# Side-chain swaps in a minibinder against chicken angiogenin

The target is angiogenin from Gallus gallus: YGVPTYQDFLRTHVDFPKTSFPNIAAYCNVMMVRRGINVHGRCKSLNTFVHTDPRNLNTLCINQPNRALRTTQQQLPVTDCKLIRSHPTCSYTGNQFNHRVRVGCWGGLPVHLDGTFP

The starting minibinder is: MISEKERERIINELEEEAYAIFPESRGSKKIKKAVNEYRKSGDFELFLKKLDEALNYIQGDDFYNSLAEKRDKLLA

Backbone model:
């Protein structure tokens, strides 16, 4: 395996502007498939989407060494998608928060979402 | 299903991979903690539960898939 990439980080963790759905469960059920997170017959149990311009995350990693963990000072809108059922298809519940976001840096860019915090 | 020797080999590989990229990440720390507790207690079922929880915090498709594949081998 290799280091996670910036493009994979964007695909799996950034949705800006937030894609519209009738409700949060619909958001999670579709986005986990649309963003290629649920593949190869596997349901990932938890994924977070951050609803901010990626430039707000990219600045955390400017001039930072590889493996640095960096947290936003501001809170950002996020959606947490949590698996509730794997059969017959992956089914999710979701929660929305305004949270600070911690990322892992590599090559001056965010490549890892480490967590979110009030 | 798998031998004790193969189990220990896979657990060593899990620990090594978890440390390789973001050793201070939430997921990597949780995996290291789960392995350490297993080595002290010998409680394999508890280890599997804690490994499943730790994988929720692993990001990056290739990294997650590599660790998840090893978890699946432990279940075989």
């Amino acid at each position: 395996y290799g280091v996670p990439t910036y493009q994979d980080f964007l695909r799996t963790h950034v949705d800006f502007p937030k894609t519209s759905f009738p409700n949060i469960a619909a958001y999670c059920n579709v986005m986990m498939v649309r963003r290629g997170i649920n593949v190869h017959g596997r349901c990932k149990s938890l994924n977070t989407f951050v609803h901010t311009d990626p430039r707000n995350l990219n600045t955390l990693c400017i001039n930072q060494p590889n493996r640095a963990l960096r947290t936003t000072q501001q809170q950002l809108p996020v959606t947490d998608c949590k698996l509730i059922r794997s059969h017959p298809t992956c089914s999710y519940t979701g929660n929305q928060f305004n949270h600070r976001v911690r990322v892992g840096c590599w090559g001056g860019l965010p490549v890892h979402l480490d967590g979110t915090f009030p | 299903m798998i031998s004790e020797k193969e189990r220990e080999r896979i657990i060593n590989e899990l620990e090594e991979e978890a440390y390789a990229i973001f050793p201070e990440s939430r997921g990597s720390k949780k995996i290291k903690k789960a392995v350490n507790e297993y080595r002290k207690s010998g409680d394999f079922e508890l280890f599997l539960k804690k490994l499943d929880e730790a994988l929720n915090y692993i990001q990056g498709d290739d990294f997650y898939n590599s660790l998840a594949e090893k978890r699946d081998k432990l279940l075989a």

All the structures and binding effects described here come from computation, and none has been measured.

## Phe63Ala

Phe63, in the binder's fourth helix, rests against target Tyr1. Cut back to alanine, the binder is predicted to be on par with the starting design, which remains our baseline. Ala63 has no lasting contact, while binder Phe22 picks up target Leu69. The ring at 63 seems dispensable, or small shifts elsewhere make up for it.

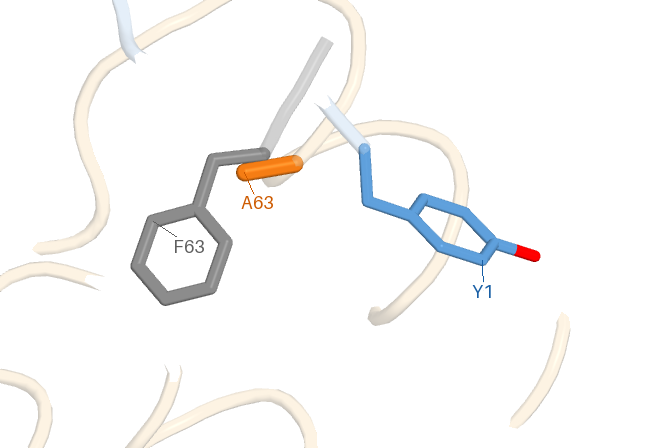
Phe63Ala beside target Tyr1, with the old side chain in gray, the new one in orange and the target in blue. The close-ups each come from a single predicted structure, whose polar contacts are dashed; some don't hold up in repeat predictions, and the text doesn't count them.

## Gln59Asn and Asp72Glu

Binder loop residue Gln59 hydrogen-bonds to target His13 and lies against His112 and Leu113, while Asp72, in the fourth helix, forms a salt bridge with target Arg42. Swap in Gln59Asn and Asp72Glu, and predicted binding ends up much like the baseline's.

Asn59 keeps those neighbors and adds hydrogen bonds to target His112 and the Leu113 backbone. Glu72 only grazes target His40, and binder Asp52 takes over the salt bridge. Gains and losses may cancel, but the pair does not let us separate them.

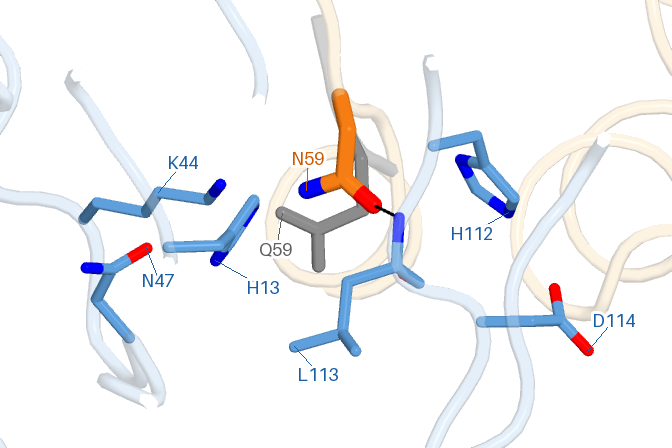
Gln59Asn among target residues including His13, His112 and Leu113.

## Ala68Glu

Ala68, in the binder's fourth helix, just brushes target Arg42. So, the Ala68Glu mutant versus the baseline: they are computed to bind about equally. Glu68 lies along Arg42 and forms a salt bridge with it. That arginine already pairs with binder Asp72, so a second acid may add little.

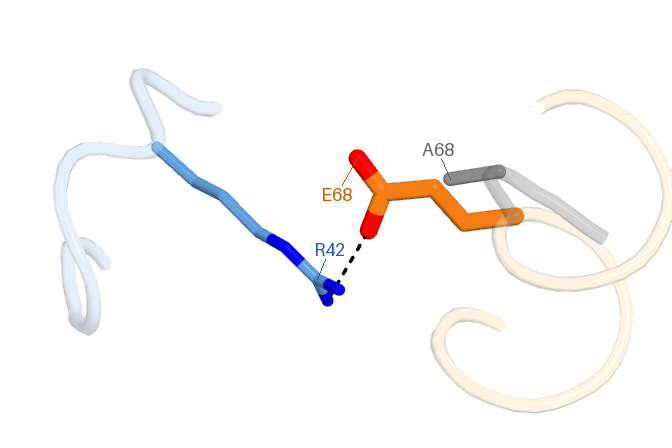
Ala68Glu next to target Arg42.

## Asp61Glu

Asp61 begins the binder's fourth helix and makes a salt bridge to target Arg11. Against the baseline, the Asp61Glu mutant ties on predicted affinity. The longer acid keeps the bridge and reaches target Thr12, but it also approaches the negative charge of target Asp8, and binder Asp72 loses its own bridge. These effects plausibly offset one another.

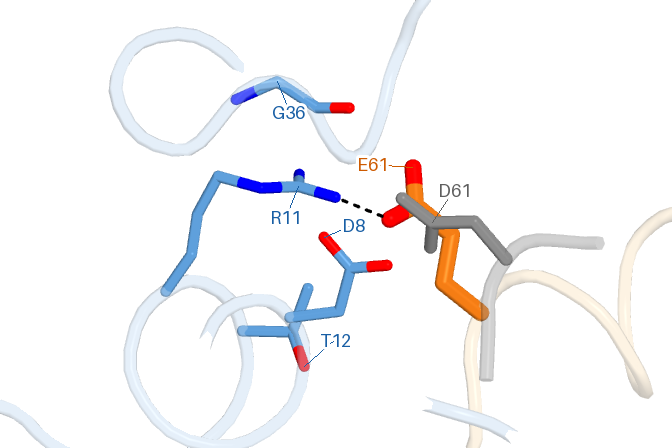
Asp61Glu with target Asp8, Arg11, Thr12 and Gly36.

## Asp61Glu and Leu75Lys

The same swap opposite target Arg11 now comes with Leu75Lys, near the binder's C-terminus, where the leucine has no persistent target contact. Versus the baseline, this mutant is probably the weaker binder in the prediction.

Glu61 still pairs with Arg11, and Lys75 does not engage the target, so the contacts offer no clear explanation. Since Asp61Glu alone is neutral, suspicion falls on losing a leucine that may support the binder's own fold.

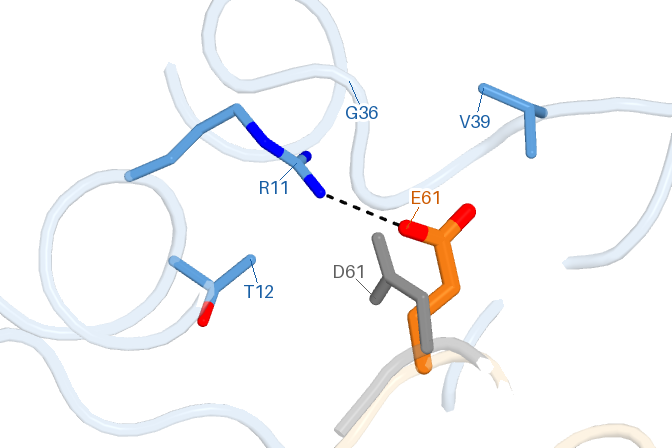
Asp61Glu with target Arg11, Thr12, Gly36 and Val39.

## Asp72Ser

This removes the binder acid that pairs with target Arg42. With serine there, modelled affinity is level with the baseline. Ser72 holds nothing on the target, but binder Asn65 now hydrogen-bonds to Arg42. The salt bridge looks replaceable, perhaps because the flexible arginine can find other partners.

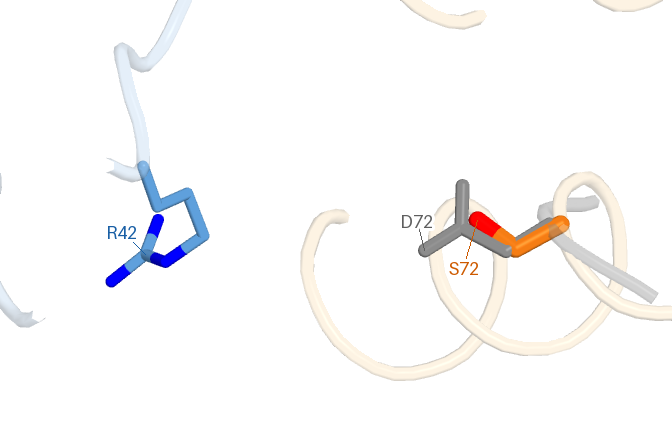
Asp72Ser and target Arg42.

## Asp72Gln

The same partner of target Arg42 now becomes a longer, neutral amide. Swap in Asp72Gln and the binder probably ends up weaker, as computed. Gln72 makes no stable contact, and binder Gln59 and Tyr64 lose their packing on target Leu113 and Lys44, respectively. Serine also gives up the salt bridge, so that loss alone cannot explain the result, and the cause stays unclear.

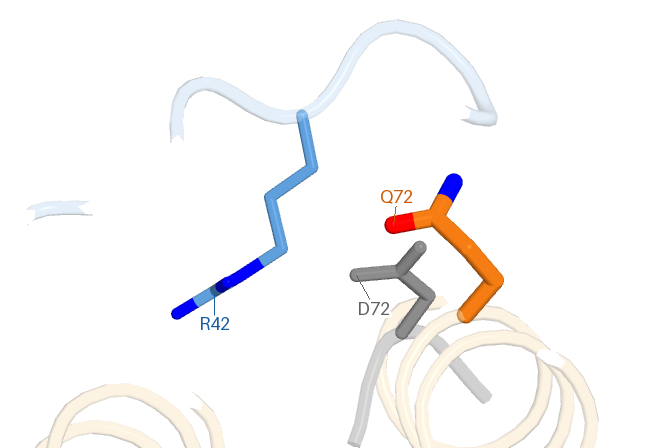
Asp72Gln and target Arg42.

## Ser25Tyr

Ser25, in the loop after the binder's first helix, sits at the edge of contact with target Leu69, His112 and Asp114. Set the Ser25Tyr mutant beside the baseline, and it is predicted to bind more weakly.

Tyr25 settles on target Leu69, Gly104 and His112. Meanwhile binder Phe22 leaves target Gly104, Cys105 and His112 and meets Pro4 and Trp106. The two rings apparently compete for one patch of the target's sheet, and tyrosine seems a poor replacement for the ring it displaces.

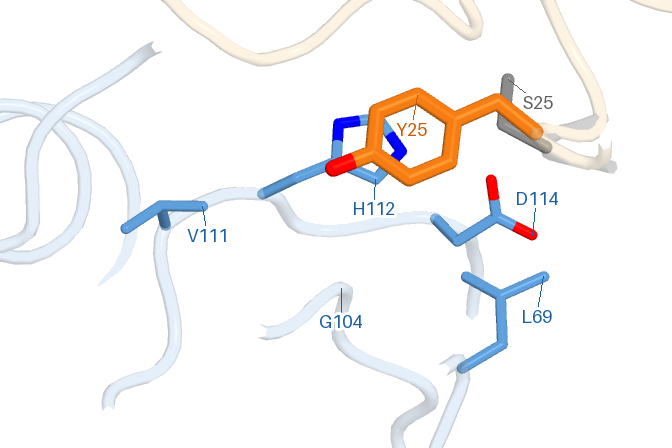
Ser25Tyr with target Leu69, Gly104, Val111, His112 and Asp114.

## Ile21Met and Phe22Asn

In that same binder loop, Ile21 touches target Tyr1, Val3, Pro4 and Trp106, and its backbone hydrogen-bonds to Arg67. Its neighbor Phe22 covers target Arg67, Gly104, Cys105, Val111 and His112. Against the baseline, the double mutant loses heavily on predicted affinity. The binder can no longer be placed reliably, so there are no new contacts to interpret, and this pair alone cannot tell us which swap is responsible.

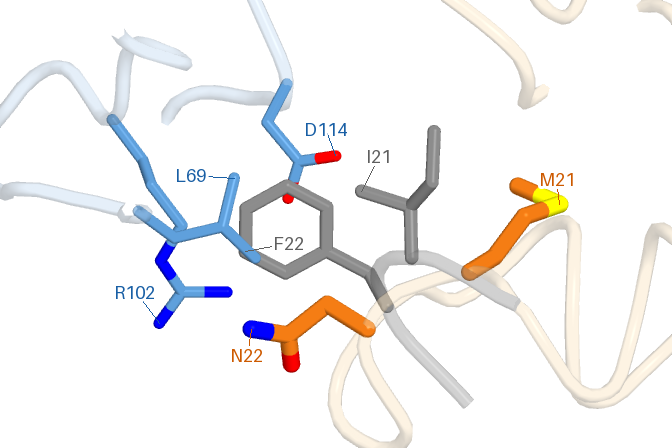
Ile21Met and Phe22Asn, with the old binder laid onto the new pose and target Leu69, Arg102 and Asp114 drawn.

## Phe22Asn

Here binder Ile21 stays, and only the ring lying over target Gly104 and its neighbors is replaced. Versus the baseline, Phe22Asn is expected to be by far the weaker binder.

Again no trustworthy pose emerges, so this swap is enough to account for the double mutant's collapse. A glycine in a strand leaves room for a flat ring to lie close to the backbone, and a small polar amide presumably cannot bury that surface as well.

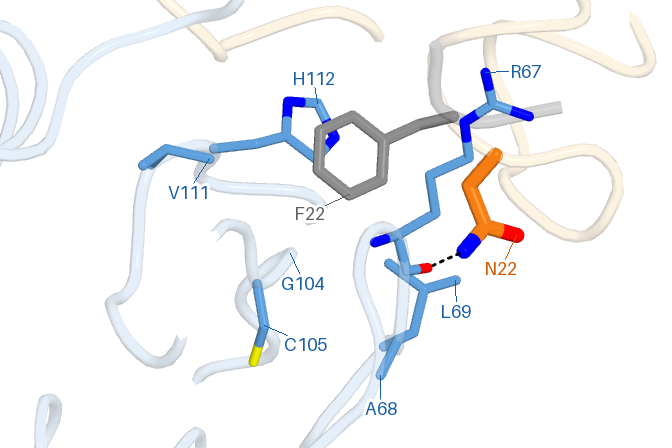
Phe22Asn with target residues including Arg67, Gly104, Cys105, Val111 and His112.

## Ile21Lys

Binder Ile21 nestles among target Tyr1, Val3, Pro4 and Trp106, with its backbone bonded to Arg67. With lysine instead, the binder is predicted to be far tighter, and this mutant becomes the baseline.

Lys21 packs against target Tyr1 and Pro4 and hydrogen-bonds to the backbone of Gly2, giving up the isoleucine's other contacts. Lysine plausibly suits this N-terminal stretch because its carbon chain can pack while its polar tip meets exposed backbone and water.

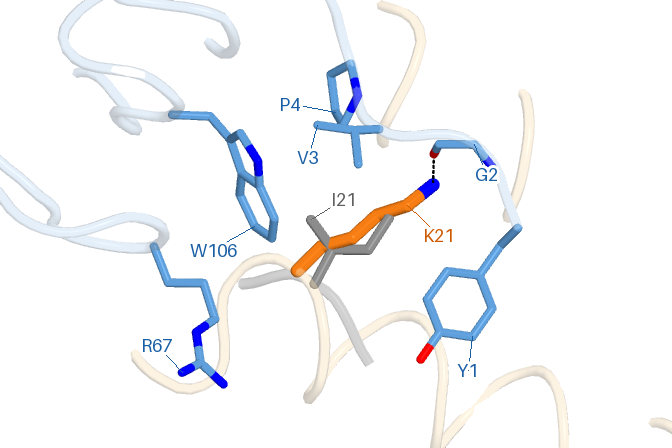
Ile21Lys with target Tyr1 through Pro4, Arg67 and Trp106.

## Asp61Leu and Asp62Gly

In the new baseline, binder Asp61 hydrogen-bonds to target His13, His112 and the Leu113 backbone, and binder Asp62 lies against target Pro4 and Asp8. Both acids are near the like charge of Asp8. Swap in Asp61Leu and Asp62Gly, and the binder ends up stronger in the model, so both are carried forward.

Leu61 tucks against target Thr12, Ile37 and Lys44, while Gly62 has no regular partner. Binder Lys21 moves its hydrogen bond to the backbone of target Tyr1. Less repulsion and new hydrophobic packing could both contribute, and neither swap can be credited alone.

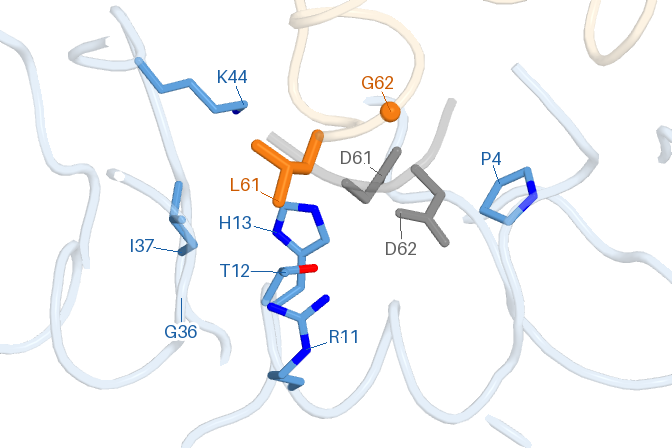
Asp61Leu and Asp62Gly with target residues including Pro4, Thr12, Ile37 and Lys44.

## Ile58Phe

Ile58, in the loop before the binder's fourth helix, holds target Lys44 through a backbone hydrogen bond. So, Ile58Phe versus the baseline: the mutant is computed to bind far more weakly. Phe58 loses that bond and only skims Lys44, and the contacts of binder Lys21 shift too. The bulkier ring may distort a loop whose backbone has to sit precisely.

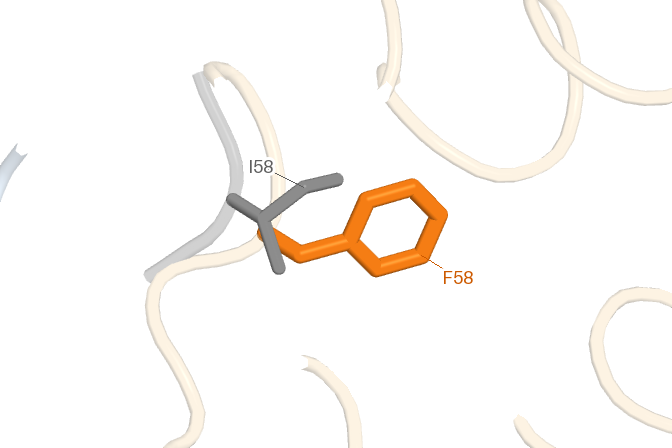
Ile58Phe, with no target residue close enough to be drawn.

## Ala68Asp

In the current baseline, binder Ala68 packs directly against target Arg42. Against that baseline, Ala68Asp loses by a wide margin on predicted affinity.

Asp68 does form a salt bridge with Arg42, but binder Lys21 loses its bond to target Tyr1 and its packing on Gly2 and Val3. Aspartate is a poor helix former and holds its charge close to the backbone, which may unsettle the fit. The longer glutamate is tolerated here, though on the starting design, so the comparison is imperfect.

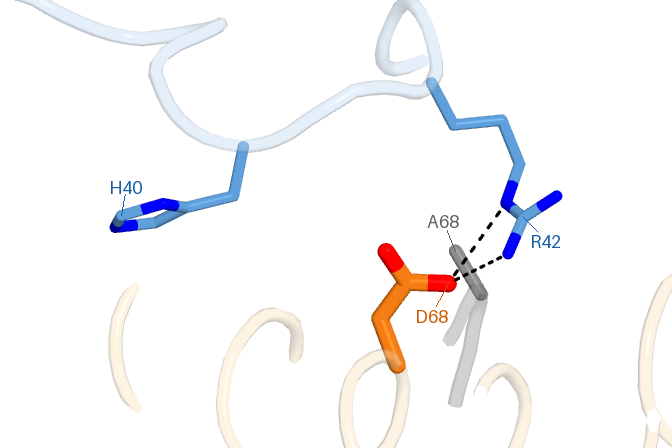
Ala68Asp with target His40 and Arg42.

## Lys21Asn and Asn56Val

Binder Lys21 runs along target Tyr1, Gly2 and Val3, bonding to the Tyr1 backbone, while Asn56, in the binder's third helix, hydrogen-bonds to target Ser45. Versus the baseline, this double mutant is predicted to be an equally good binder, and it is not carried forward.

Asn21 retains only the backbone bond to target Arg67, and Val56 scarcely reaches target Ser45 and Leu46. Binder Glu16 gains a hydrogen bond to target Tyr1, which may compensate. Lysine's particular contacts therefore seem replaceable, at least in this pairing.

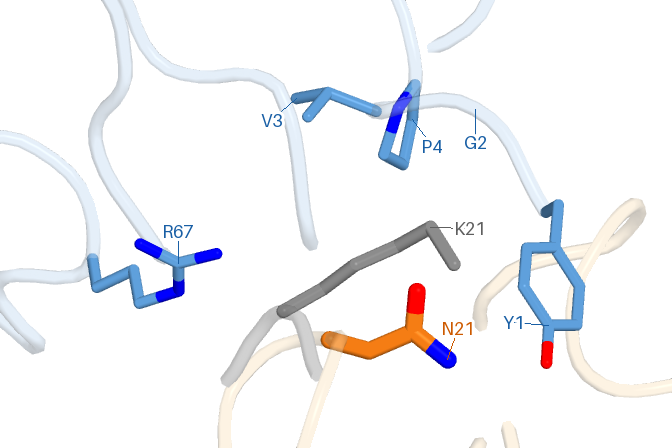
Lys21Asn with target Tyr1 through Pro4 and Arg67.

## Lys21Val

The binder lysine along the target's first three residues now becomes a short, branched hydrophobe. Predicted binding is looser than the baseline's. Val21 contacts target Tyr1, Val3 and Trp106 and keeps the backbone bond to Arg67, much as isoleucine does. With both branched residues trailing lysine, and asparagine tolerated in a pair, the site seems to prefer a polar tip to purely hydrophobic packing.

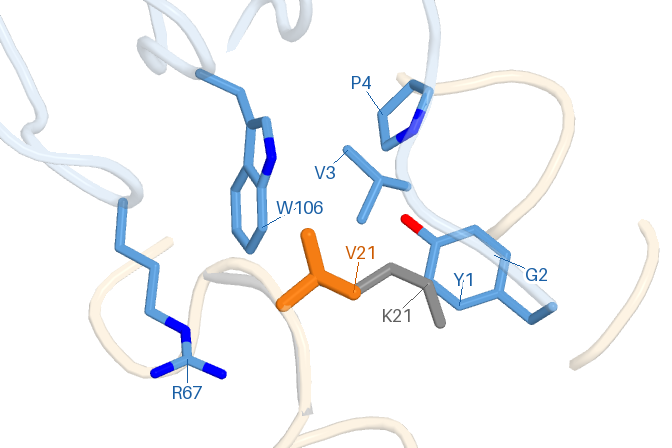
Lys21Val with target Tyr1 through Pro4, Arg67 and Trp106.

## Gly60Asp

Binder loop residue Gly60 makes only glancing contact with target His13, Lys44 and Leu113. Swap in Gly60Asp and the binder ends up slightly stronger by prediction, so the swap is kept.

Asp60 leans on target His112 and hydrogen-bonds to it and to the Leu113 backbone. Binder Asp61 has these same partners in the Ile21Lys mutant, so the small gain may come from refilling a polar site that Asp61Leu leaves vacant.

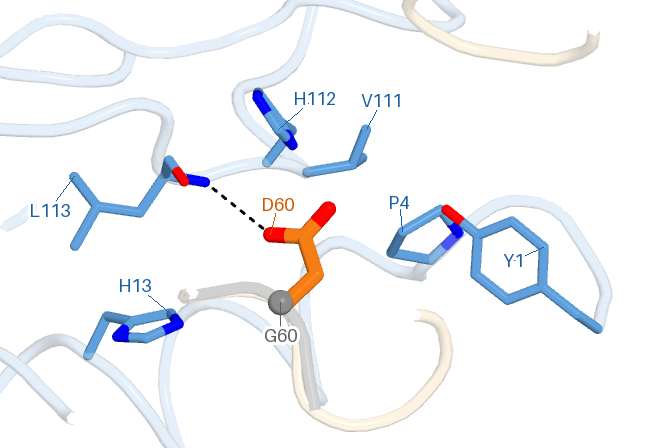
Gly60Asp with target residues including His13, His112 and Leu113.

## The resulting design

The best design of the series combines Ile21Lys, Gly60Asp, Asp61Leu and Asp62Gly. It is predicted to bind far better than the start, and its interface is modelled with confidence.

Its sequence is: MISEKERERIINELEEEAYAKFPESRGSKKIKKAVNEYRKSGDFELFLKKLDEALNYIQDLGFYNSLAEKRDKLLA

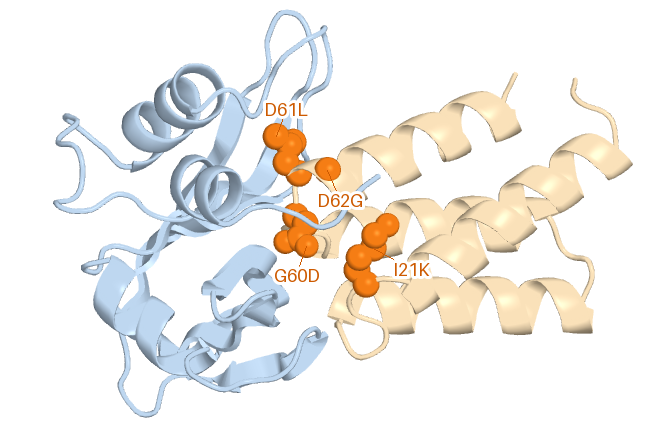
The whole final complex, with the target in pale blue, the binder in pale orange and the side chains that differ from the start as orange spheres.

## What angiogenin wants from a binder

The predictions favor keeping phenylalanine at binder position 22, on the target's sheet around Gly104, Cys105, Val111 and His112. Next door, at 21, they favor lysine over isoleucine or valine against the target's N-terminus.

In the binder's other contact loop and the helix after it, they favor isoleucine at 58, with its backbone bonded to target Lys44, and, modestly, aspartate at 60 facing target His112. Leucine and glycine at 61 and 62 together do better than two acids near target Asp8. Binder positions 63 and 72 are more forgiving, accepting alanine and serine on the starting design.

The predictions argue against a small polar residue at 22, a competing ring at 25, an aromatic at 58 and aspartate at 68, and less firmly against glutamine at 72 or lysine at 75. An extra salt bridge from position 68 to target Arg42 brings no predicted gain with either acid, so a new contact is best judged together with what it displaces.